# Reading a nanobody interface, one substitution at a time

A phenylalanine projects from a loop of the target, and all three binding loops of a nanobody gather around its ring. The target is a bacterial protein containing a regulator of ribonuclease activity B domain.

Target sequence: MAYIPNDATGDALRRFIKNGSNLSELMEIDFFVAVPSKQKGNQVALEARALGFNASVEFDVENSDWTCYCTKTLIPEYLEVVKIEKQLSYIAKPHGGYTDGFGSFGNADTNERGKV

Starting nanobody: QVQLVESGGGLVQAGGSLRLSCAASGFTFRRYIVNWFRRAPGKEREFVAAILGMNGKLFYTDSVQGRFTISRDHAKNTVSLQMNSLRPEDTAVYYCAARSANAFSDYEYWGQGTRVTVSA

Backbone model:
Amino acid sequence: MAYIPNDATGDALRRFIKNGSNLSELMEIDFFVAVPSKQKGNQVALEARALGFNASVEFDVENSDWTCYCTKTLIPEYLEVVKIEKQLSYIAKPHGGYTDGFGSFGNADTNERGKV
Amino acid sequence: QVQLVESGGGLVQAGGSLRLSCAASGFTFRRYIVNWFRRAPGKEREFVAAILGMNGKLFYTDSVQGRFTISRDHAKNTVSLQMNSLRPEDTAVYYCAARSANAFSDYEYWGQGTRVTVSA
């Protein structure tokens, strides 16, 4: 099991653990790419799909801005997550975009979450 | 900025139906898990139903399985709870709650609730 560094990505992975996820198992993760327009988001989405992501562009009312949601199921080891963040940053930059974090509903049994 | 408003509660006879709605503003459903909870008089809040993930995986507590249906409308930014075959035991204040799916935040928001009374 790889050590999780003390940085923002490591803290995010530890939060998945705190919320009951098993980082040694497959997990569906949304990677957020902020983009300046729907059209630029569509260009990011096309490139992300070529890399194996499911991608969609939605207006993010929280930020009053567009987000390309790049979704992949993976075993979320730190180095793989950092690699993905760098890949998406590379894709986004020419379109005026940037990576804006990631999220997941986790891979824990939702029956156990629902019992609370 | 995140705001949840429940509606659709009321008085209904046992065996009847109600449809609850939770209107969300200030966020996209993609970044939040939206759940229904309920609190019966004198009891603790309990989980009722959830809609999870991009594909909208549905989850229900055992006592409502087969009778309640949760659904999501992205265009209206709402989550609904269709409640059929209602029983007096379903009498409660029903709350919708949103919890961030973002790994970089742990925000949790609650609506004020809508009252459902099921008479025998």

Every structure and outcome here is a computed view of the interface, with nothing measured at the bench. Numbering runs sequentially along each chain, without an antibody scheme.

The ring belongs to target Phe105. Nearby, the binder's CDR1 loop meets a sheet bearing acidic and aromatic residues, while CDR3 lies between a helix and a strand. Each round alters the current lead, meaning the best design so far, and its substitutions are carried forward only if they improve on it.

## CDR3 and its neighbouring loops

Round 1 changes serine 105 to glycine in the binder's CDR3, where the serine only grazes target Arg15. Think of this substitution as a large downgrade to predicted binding. The variant has no reliable placement on the target. So faint a contact cannot explain the loss, but glycine's flexibility may make the loop's binding shape harder to hold.

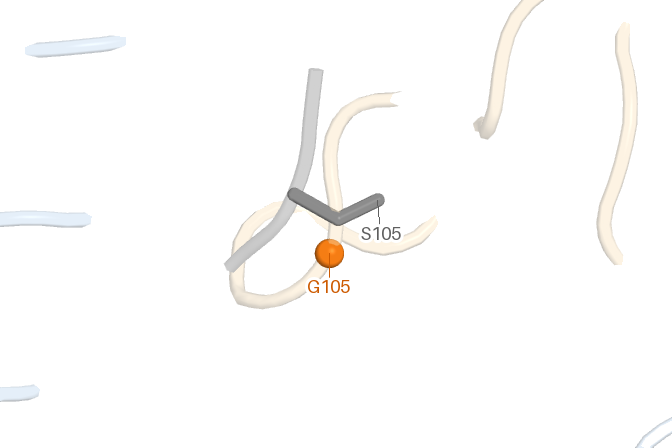
Serine 105 to glycine, with the old side chain gray and the new residue orange; target residues, blue in close-ups, are too distant to appear here. Throughout, dashed lines are the polar contacts of just the one model drawn; the description keeps to bonds found in a majority of the models.

Round 2 combines arginine 30 to tyrosine, isoleucine 33 to methionine and phenylalanine 59 to asparagine. In CDR1, Arg30 forms a salt bridge with target Glu58 and touches Tyr69, while Ile33 meets target Phe105; in CDR2, Phe59 rests on target Thr110. In this variant, predicted recognition of the target is about equal to that of the current lead, which stays. Each replacement keeps those partners, with Tyr30 hydrogen bonding to target Glu58, so the salt bridge appears replaceable.

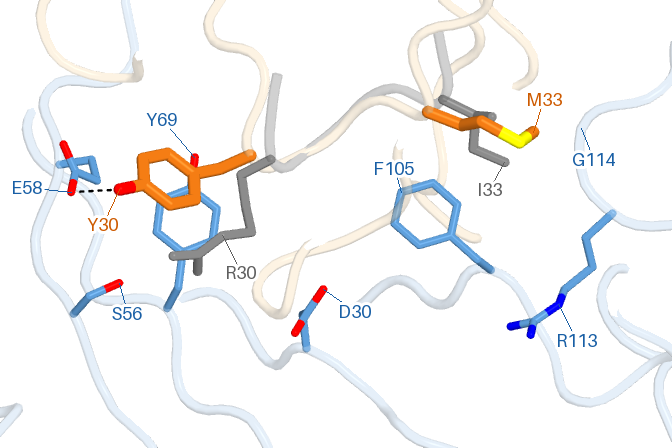
Arginine 30 to tyrosine and isoleucine 33 to methionine, near target Glu58, Tyr69 and Phe105.

Round 3 changes alanine 103 to leucine. This CDR3 alanine nestles among target Ala12, Phe16 and Phe102, while its backbone hydrogen bonds to target Arg15 and the backbone of Phe102. The substitution severely compromises predicted affinity. No dependable complex emerges, plausibly because a space that suits a methyl group cannot hold leucine.

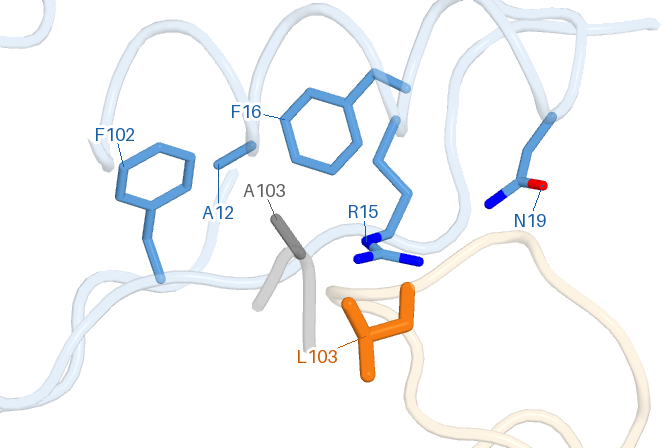
Alanine 103 to leucine, laid onto the earlier design's pose, among target Ala12, Arg15, Phe16 and Phe102.

Round 4 makes arginine 30 to serine, asparagine 102 to phenylalanine and phenylalanine 104 to arginine. Binder Arg30 pairs with target Glu58, Asn102 touches target Phe32, and Phe104 lies against target Ala8, Ala12, Gly101 and Phe102. The variant's modelled binding falls far short of the current lead's. Its position on the target is uncertain. Putting a charge into the largely nonpolar seat of Phe104 is a likely cost, though that change is not isolated.

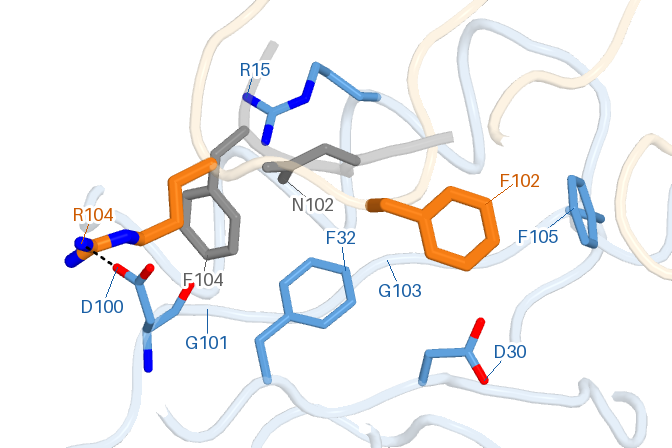
Phenylalanine 104 to arginine and asparagine 102 to phenylalanine, with target Arg15, Phe32 and Asp100.

Round 5 tries phenylalanine 27 to arginine, alanine 101 to valine and phenylalanine 104 to valine. Binder Phe27 touches target Glu62, Ala101 touches target Phe105 and bonds backbone to backbone with target Ser104, and Phe104 sits between helix and strand. The binder with these substitutions is predicted to underperform the current lead badly. No trustworthy contacts can be read. Valine may be too bulky at 101 or too small at 104, but the effects cannot be separated.

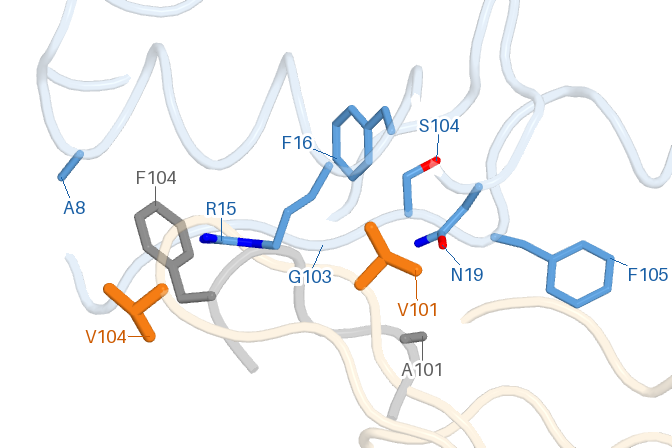
Alanine 101 to valine and phenylalanine 104 to valine, with target Ala8, Arg15, Ser104 and Phe105.

Round 6 pairs tyrosine 32 to alanine with alanine 101 to valine. Tyr32 in CDR1 hydrogen bonds to target Glu62, and Ala101 lies beside target Ser104 and Phe105. For this variant, binding is expected to deteriorate. The complex is poorly defined, and the missing tyrosine, crowding by valine, or both could be responsible.

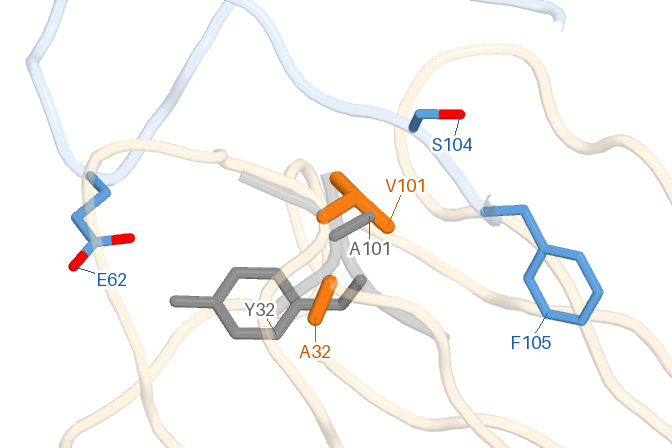
Alanine 101 to valine and tyrosine 32 to alanine, with target Glu62, Ser104 and Phe105.

Round 7 brings leucine 52 to arginine, alanine 103 to glycine and phenylalanine 104 to tyrosine. Leu52 in CDR2 leans on target Phe105, while both CDR3 residues touch target Ala12 and Phe102. Think of the combination as a large downgrade to computed binding. The nanobody finds no convincing position. A charge beside the target's ring and the loss of alanine's methyl group are both plausible causes, but neither is tested alone.

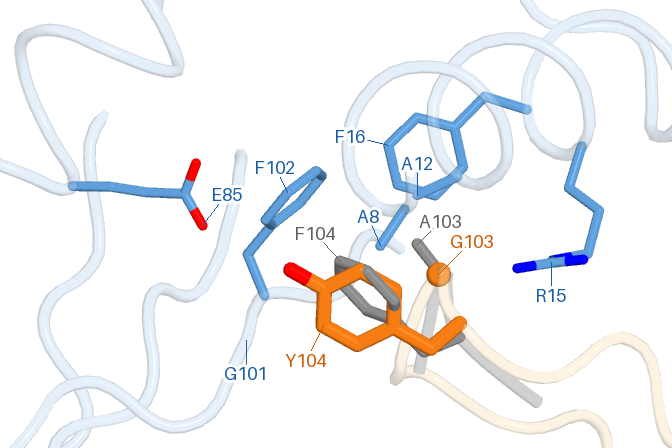
Phenylalanine 104 to tyrosine and alanine 103 to glycine, with target Ala12, Phe16, Glu85 and Phe102.

## CDR1 against the loop and sheet

Round 8 changes only isoleucine 33 to threonine, at a contact with target Phe105. In this variant, predicted recognition is poorer than in the current lead, and the binding geometry becomes uncertain. Threonine is branched like isoleucine but shorter and more polar. Since methionine is tolerated within round 2, the target's ring seems to need a sizeable nonpolar partner here.

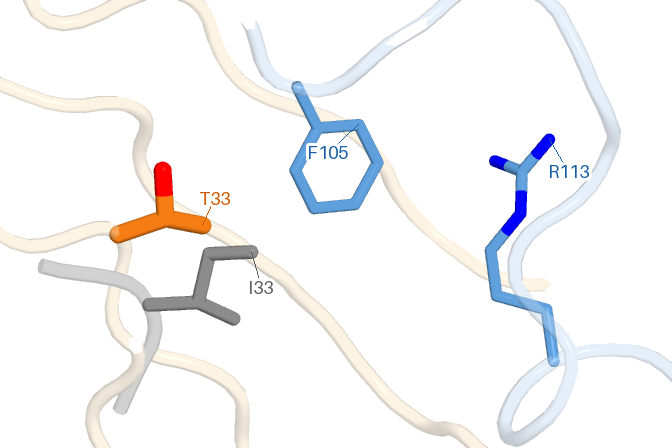
Isoleucine 33 to threonine, with target Phe105 and Arg113.

Round 9 combines threonine 28 to tyrosine, arginine 31 to isoleucine and phenylalanine 59 to asparagine. Binder Thr28 brushes target Val61, and Phe59 touches target Thr110. Arg31 forms salt bridges with target Asp60 and Asp100, hydrogen bonds to Thr67 and Tyr69, and lies against Phe32. The substitutions compromise predicted affinity, leaving no well-defined complex. Isoleucine cannot reproduce arginine's polar network, which makes it the likeliest cause, though an unproven one.

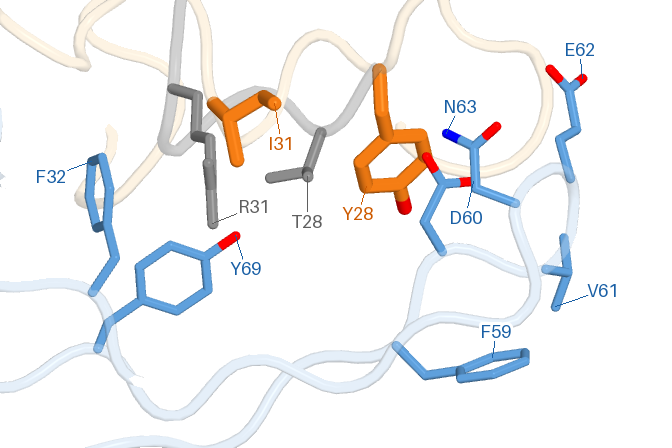
Arginine 31 to isoleucine and threonine 28 to tyrosine, with target Phe32, Asp60, Val61 and Tyr69.

## CDR2 and the aromatic residue of CDR3

Round 10, still built on the starting design, makes leucine 52 to tyrosine, methionine 54 to serine and phenylalanine 104 to tyrosine. Binder Leu52 touches target Phe105, Met54 scarcely reaches target Asp30 and Thr71, and Phe104 sits by target Ala8 and Ala12. The variant's predicted binding far outperforms that of the current lead, and all three substitutions are carried forward.

Tyr52 keeps the contact with target Phe105, adds Ser104, and joins binder Ser54 in hydrogen bonding to target Asp30. Tyr104 hydrogen bonds to target Thr9 and Glu85. Elsewhere, binder Asn55 gains a bond to target Glu28, while Asp106 loses its salt bridge to target Arg15. Tyrosine seems well suited to position 52, between a ring and a carboxylate, but the credit belongs to the set.

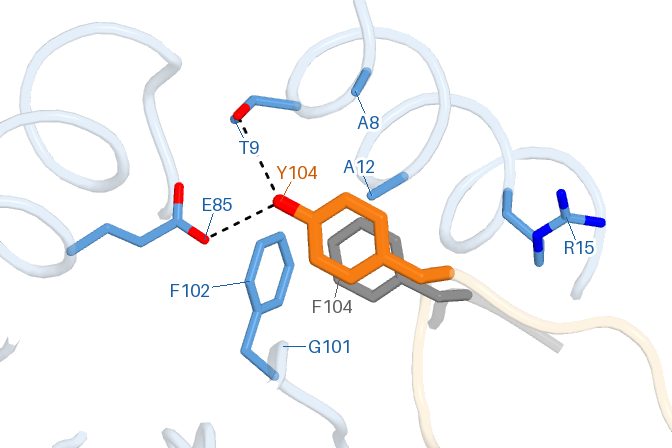
Phenylalanine 104 to tyrosine, with target Ala8, Thr9, Ala12 and Glu85.

Round 11 pairs lysine 57 to asparagine with tyrosine 104 to phenylalanine. Lys57 in CDR2 lies against target Phe105, and Tyr104 bonds to target Thr9 and Glu85. The binder with this pair is predicted to outbind the current lead, and takes its place.

Asn57 still touches target Phe105 and adds a hydrogen bond to Glu28. Phe104 keeps its packing without the hydroxyl's bonds. Binder Asp106 regains its salt bridge, and Arg30 pairs with target Asp30 as Ser54 lets go. The hydroxyl at 104 therefore looks dispensable, although neither substitution is isolated.

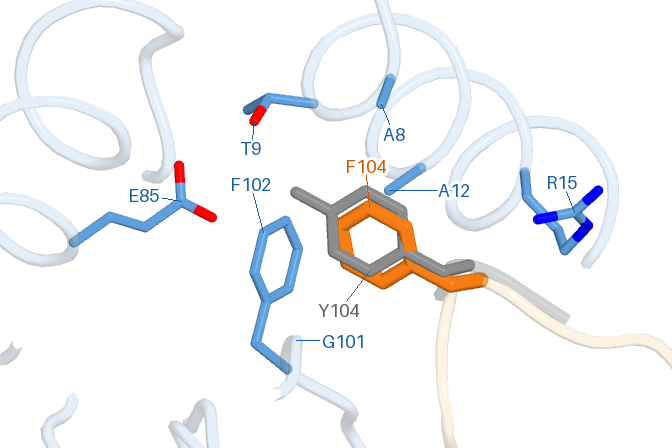
Tyrosine 104 to phenylalanine, with target Thr9, Ala12, Glu85 and Phe102.

## The pocket by the helix and the edge of CDR2

Round 12 changes alanine 103 to serine, where the binder's methyl group meets target Ala12, Phe16 and Phe102. For this variant, binding is expected to weaken. Serine keeps the backbone bonds and adds a hydrogen bond to the backbone of target Phe102, yet no longer packs against Ala12 or Phe16. CDR1 also loses contacts with target Val61 and Glu62. The added bond apparently does not repay putting a hydroxyl in a nonpolar pocket.

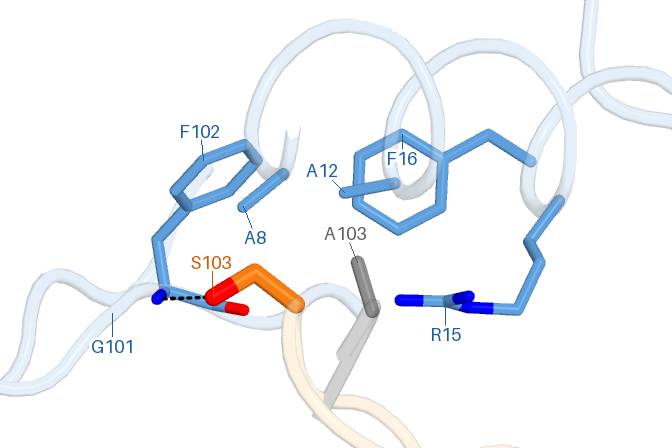
Alanine 103 to serine, among target Ala12, Arg15, Phe16 and Phe102.

Round 13 combines asparagine 57 to leucine with alanine 103 to valine. Asn57 bonds to target Glu28 and touches Phe105, while Ala103 fills the pocket. Think of the pair as a downgrade to predicted binding. Leu57 retains target Phe105 but cannot bond to Glu28. Val103 keeps alanine's contacts, though neighbouring Phe104 loses touch with target Thr9. The missing bond, crowding in the pocket, or both may account for the decline.

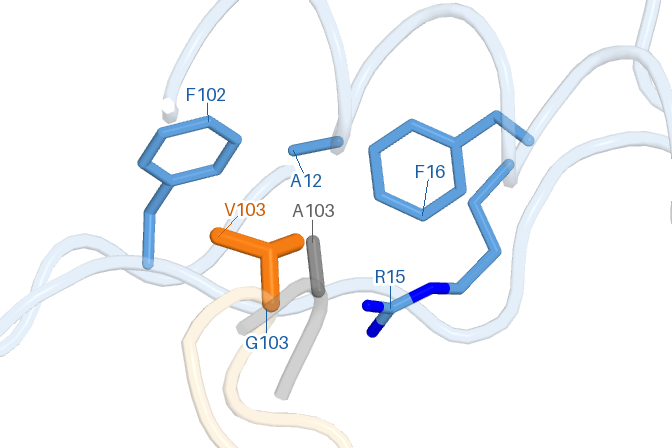
Alanine 103 to valine, among target Ala12, Phe16 and Phe102.

Round 14 changes asparagine 57 to proline, again at the contact with target Glu28 and Phe105. Modelled recognition of the target is poorer than in the current lead. Like leucine, proline keeps the ring contact and loses the hydrogen bond, and binder Asp106 also loses its salt bridge. Both replacements at 57 suggest that the bond to Glu28 matters, although proline may additionally strain the backbone.

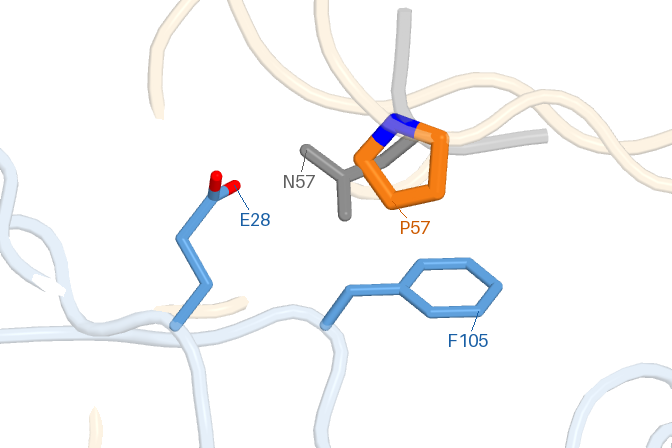
Asparagine 57 to proline, with target Glu28 and Phe105.

Round 15 changes alanine 103 to aspartate, in the pocket lined by target Ala12, Phe16 and Phe102. The substitution sharply compromises computed affinity. Asp103 contacts only target Arg15, giving up the pocket and the backbone pairing with Phe102. Binder Phe104 also loses target Ala8, Thr9 and Gly101. Burying a carboxylate is costly, and avoiding that cost seems to dislodge this stretch of CDR3.

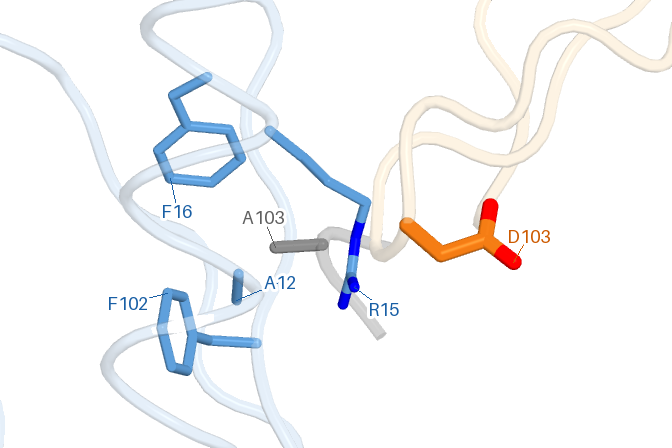
Alanine 103 to aspartate, with target Ala12, Arg15, Phe16 and Phe102.

Round 16 tries alanine 103 to glutamate, replacing the same pocket-filling methyl group. The variant's predicted binding underperforms that of the current lead. Glu103 also loses the pocket and the backbone pairing, but forms a salt bridge with target Arg15, and binder Phe104 keeps its contacts. The longer side chain may let the charge reach a partner, which would explain a milder loss than with aspartate.

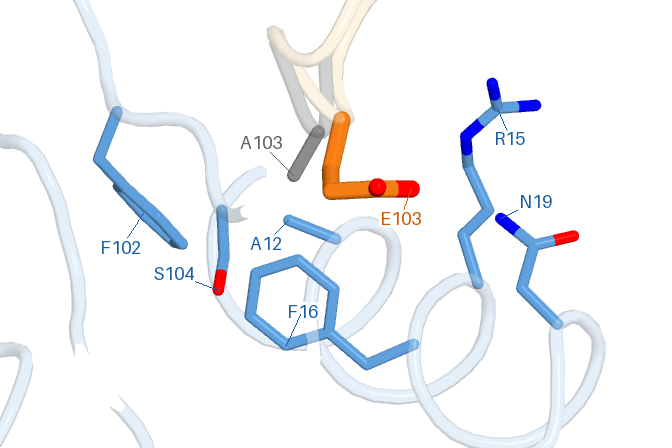
Alanine 103 to glutamate, with target Arg15, Phe16, Asn19 and Phe102.

## CDR2 over the sheet

Round 17 changes serine 54 to phenylalanine, at a CDR2 position with no consistent target contact in the current lead. The binder with this substitution is predicted to outbind the current lead, and replaces it. Phe54 lies against target Asp30 and Tyr69, and binder Arg99 now touches target Asn19. The ring probably covers sheet surface that serine cannot reach, outweighing the loss of the Arg30 salt bridge to target Asp30 and the Tyr52 contact with target Ser104.

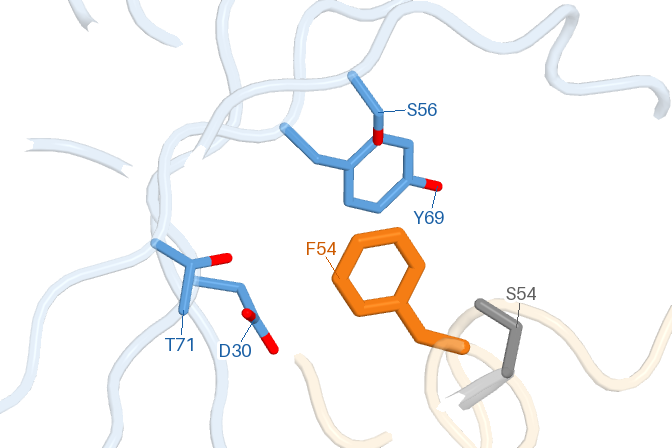
Serine 54 to phenylalanine, with the old binder laid onto the new pose, near target Asp30, Ser56, Tyr69 and Thr71.

Round 18 changes isoleucine 51 to tyrosine, where the isoleucine only skims target Phe105. For this variant, binding is expected to deteriorate greatly. Tyr51 makes no lasting target contact. Although some contacts appear elsewhere, binder Asn57 loses target Glu28 and Phe105, and Arg31 loses its hydrogen bond to target Tyr69. The damage looks indirect, as though the larger ring disturbs the packing that supports CDR2.

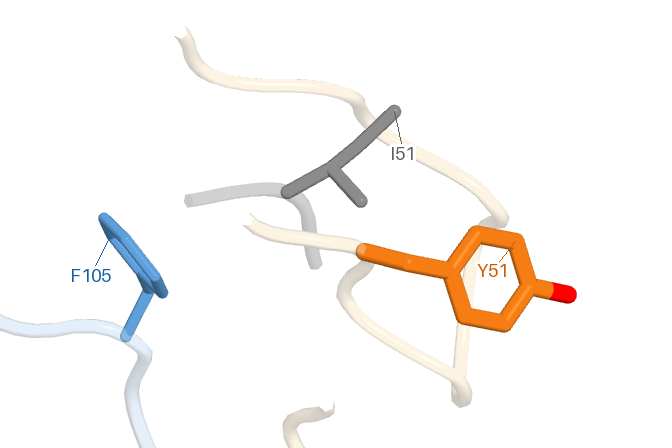
Isoleucine 51 to tyrosine, with target Phe105.

## The interface as a whole

The best design is that of round 17, with far better predicted binding than the start. It differs only in CDR2, by leucine 52 to tyrosine, methionine 54 to phenylalanine and lysine 57 to asparagine.

Final nanobody: QVQLVESGGGLVQAGGSLRLSCAASGFTFRRYIVNWFRRAPGKEREFVAAIYGFNGNLFYTDSVQGRFTISRDHAKNTVSLQMNSLRPEDTAVYYCAARSANAFSDYEYWGQGTRVTVSA

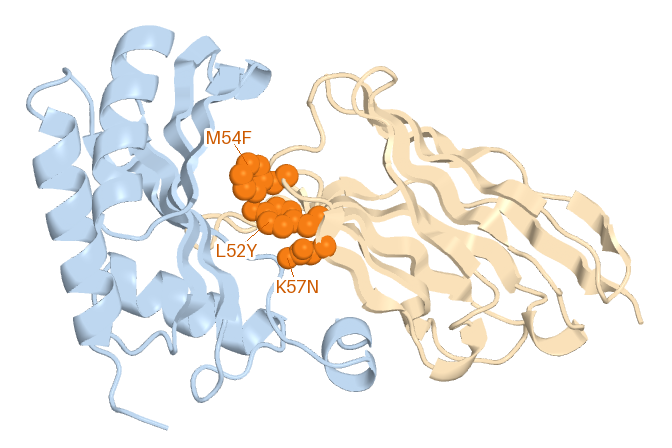
The final complex, with the target pale blue, the binder pale orange and the side chains that differ from the start as orange spheres.

The predictions favor surrounding target Phe105 with nonpolar surface, supplied by binder Ile33, Ala50, Tyr52 and Phe59. Across the sheet, they favor an aromatic ring at binder position 54 and hydrogen bond donors facing the acids: Tyr52 toward target Asp30, and Asn55 and Asn57 toward target Glu28. Binder Arg31 supplies a positive charge for target Asp60 and Asp100, whereas position 30 appears more forgiving.

In CDR3, the predictions favor backbone pairing with the target through alanines at 101 and 103, followed by an aromatic residue at 104. Position 103 is the clearest case for a small nonpolar side chain, since larger, polar and acidic replacements all fare worse. The predictions also disfavor threonine at binder position 33, proline at 57, tyrosine at 51 and glycine at 105. The residues at those last two positions hardly meet the target, yet they may hold the loops in the shape it requires.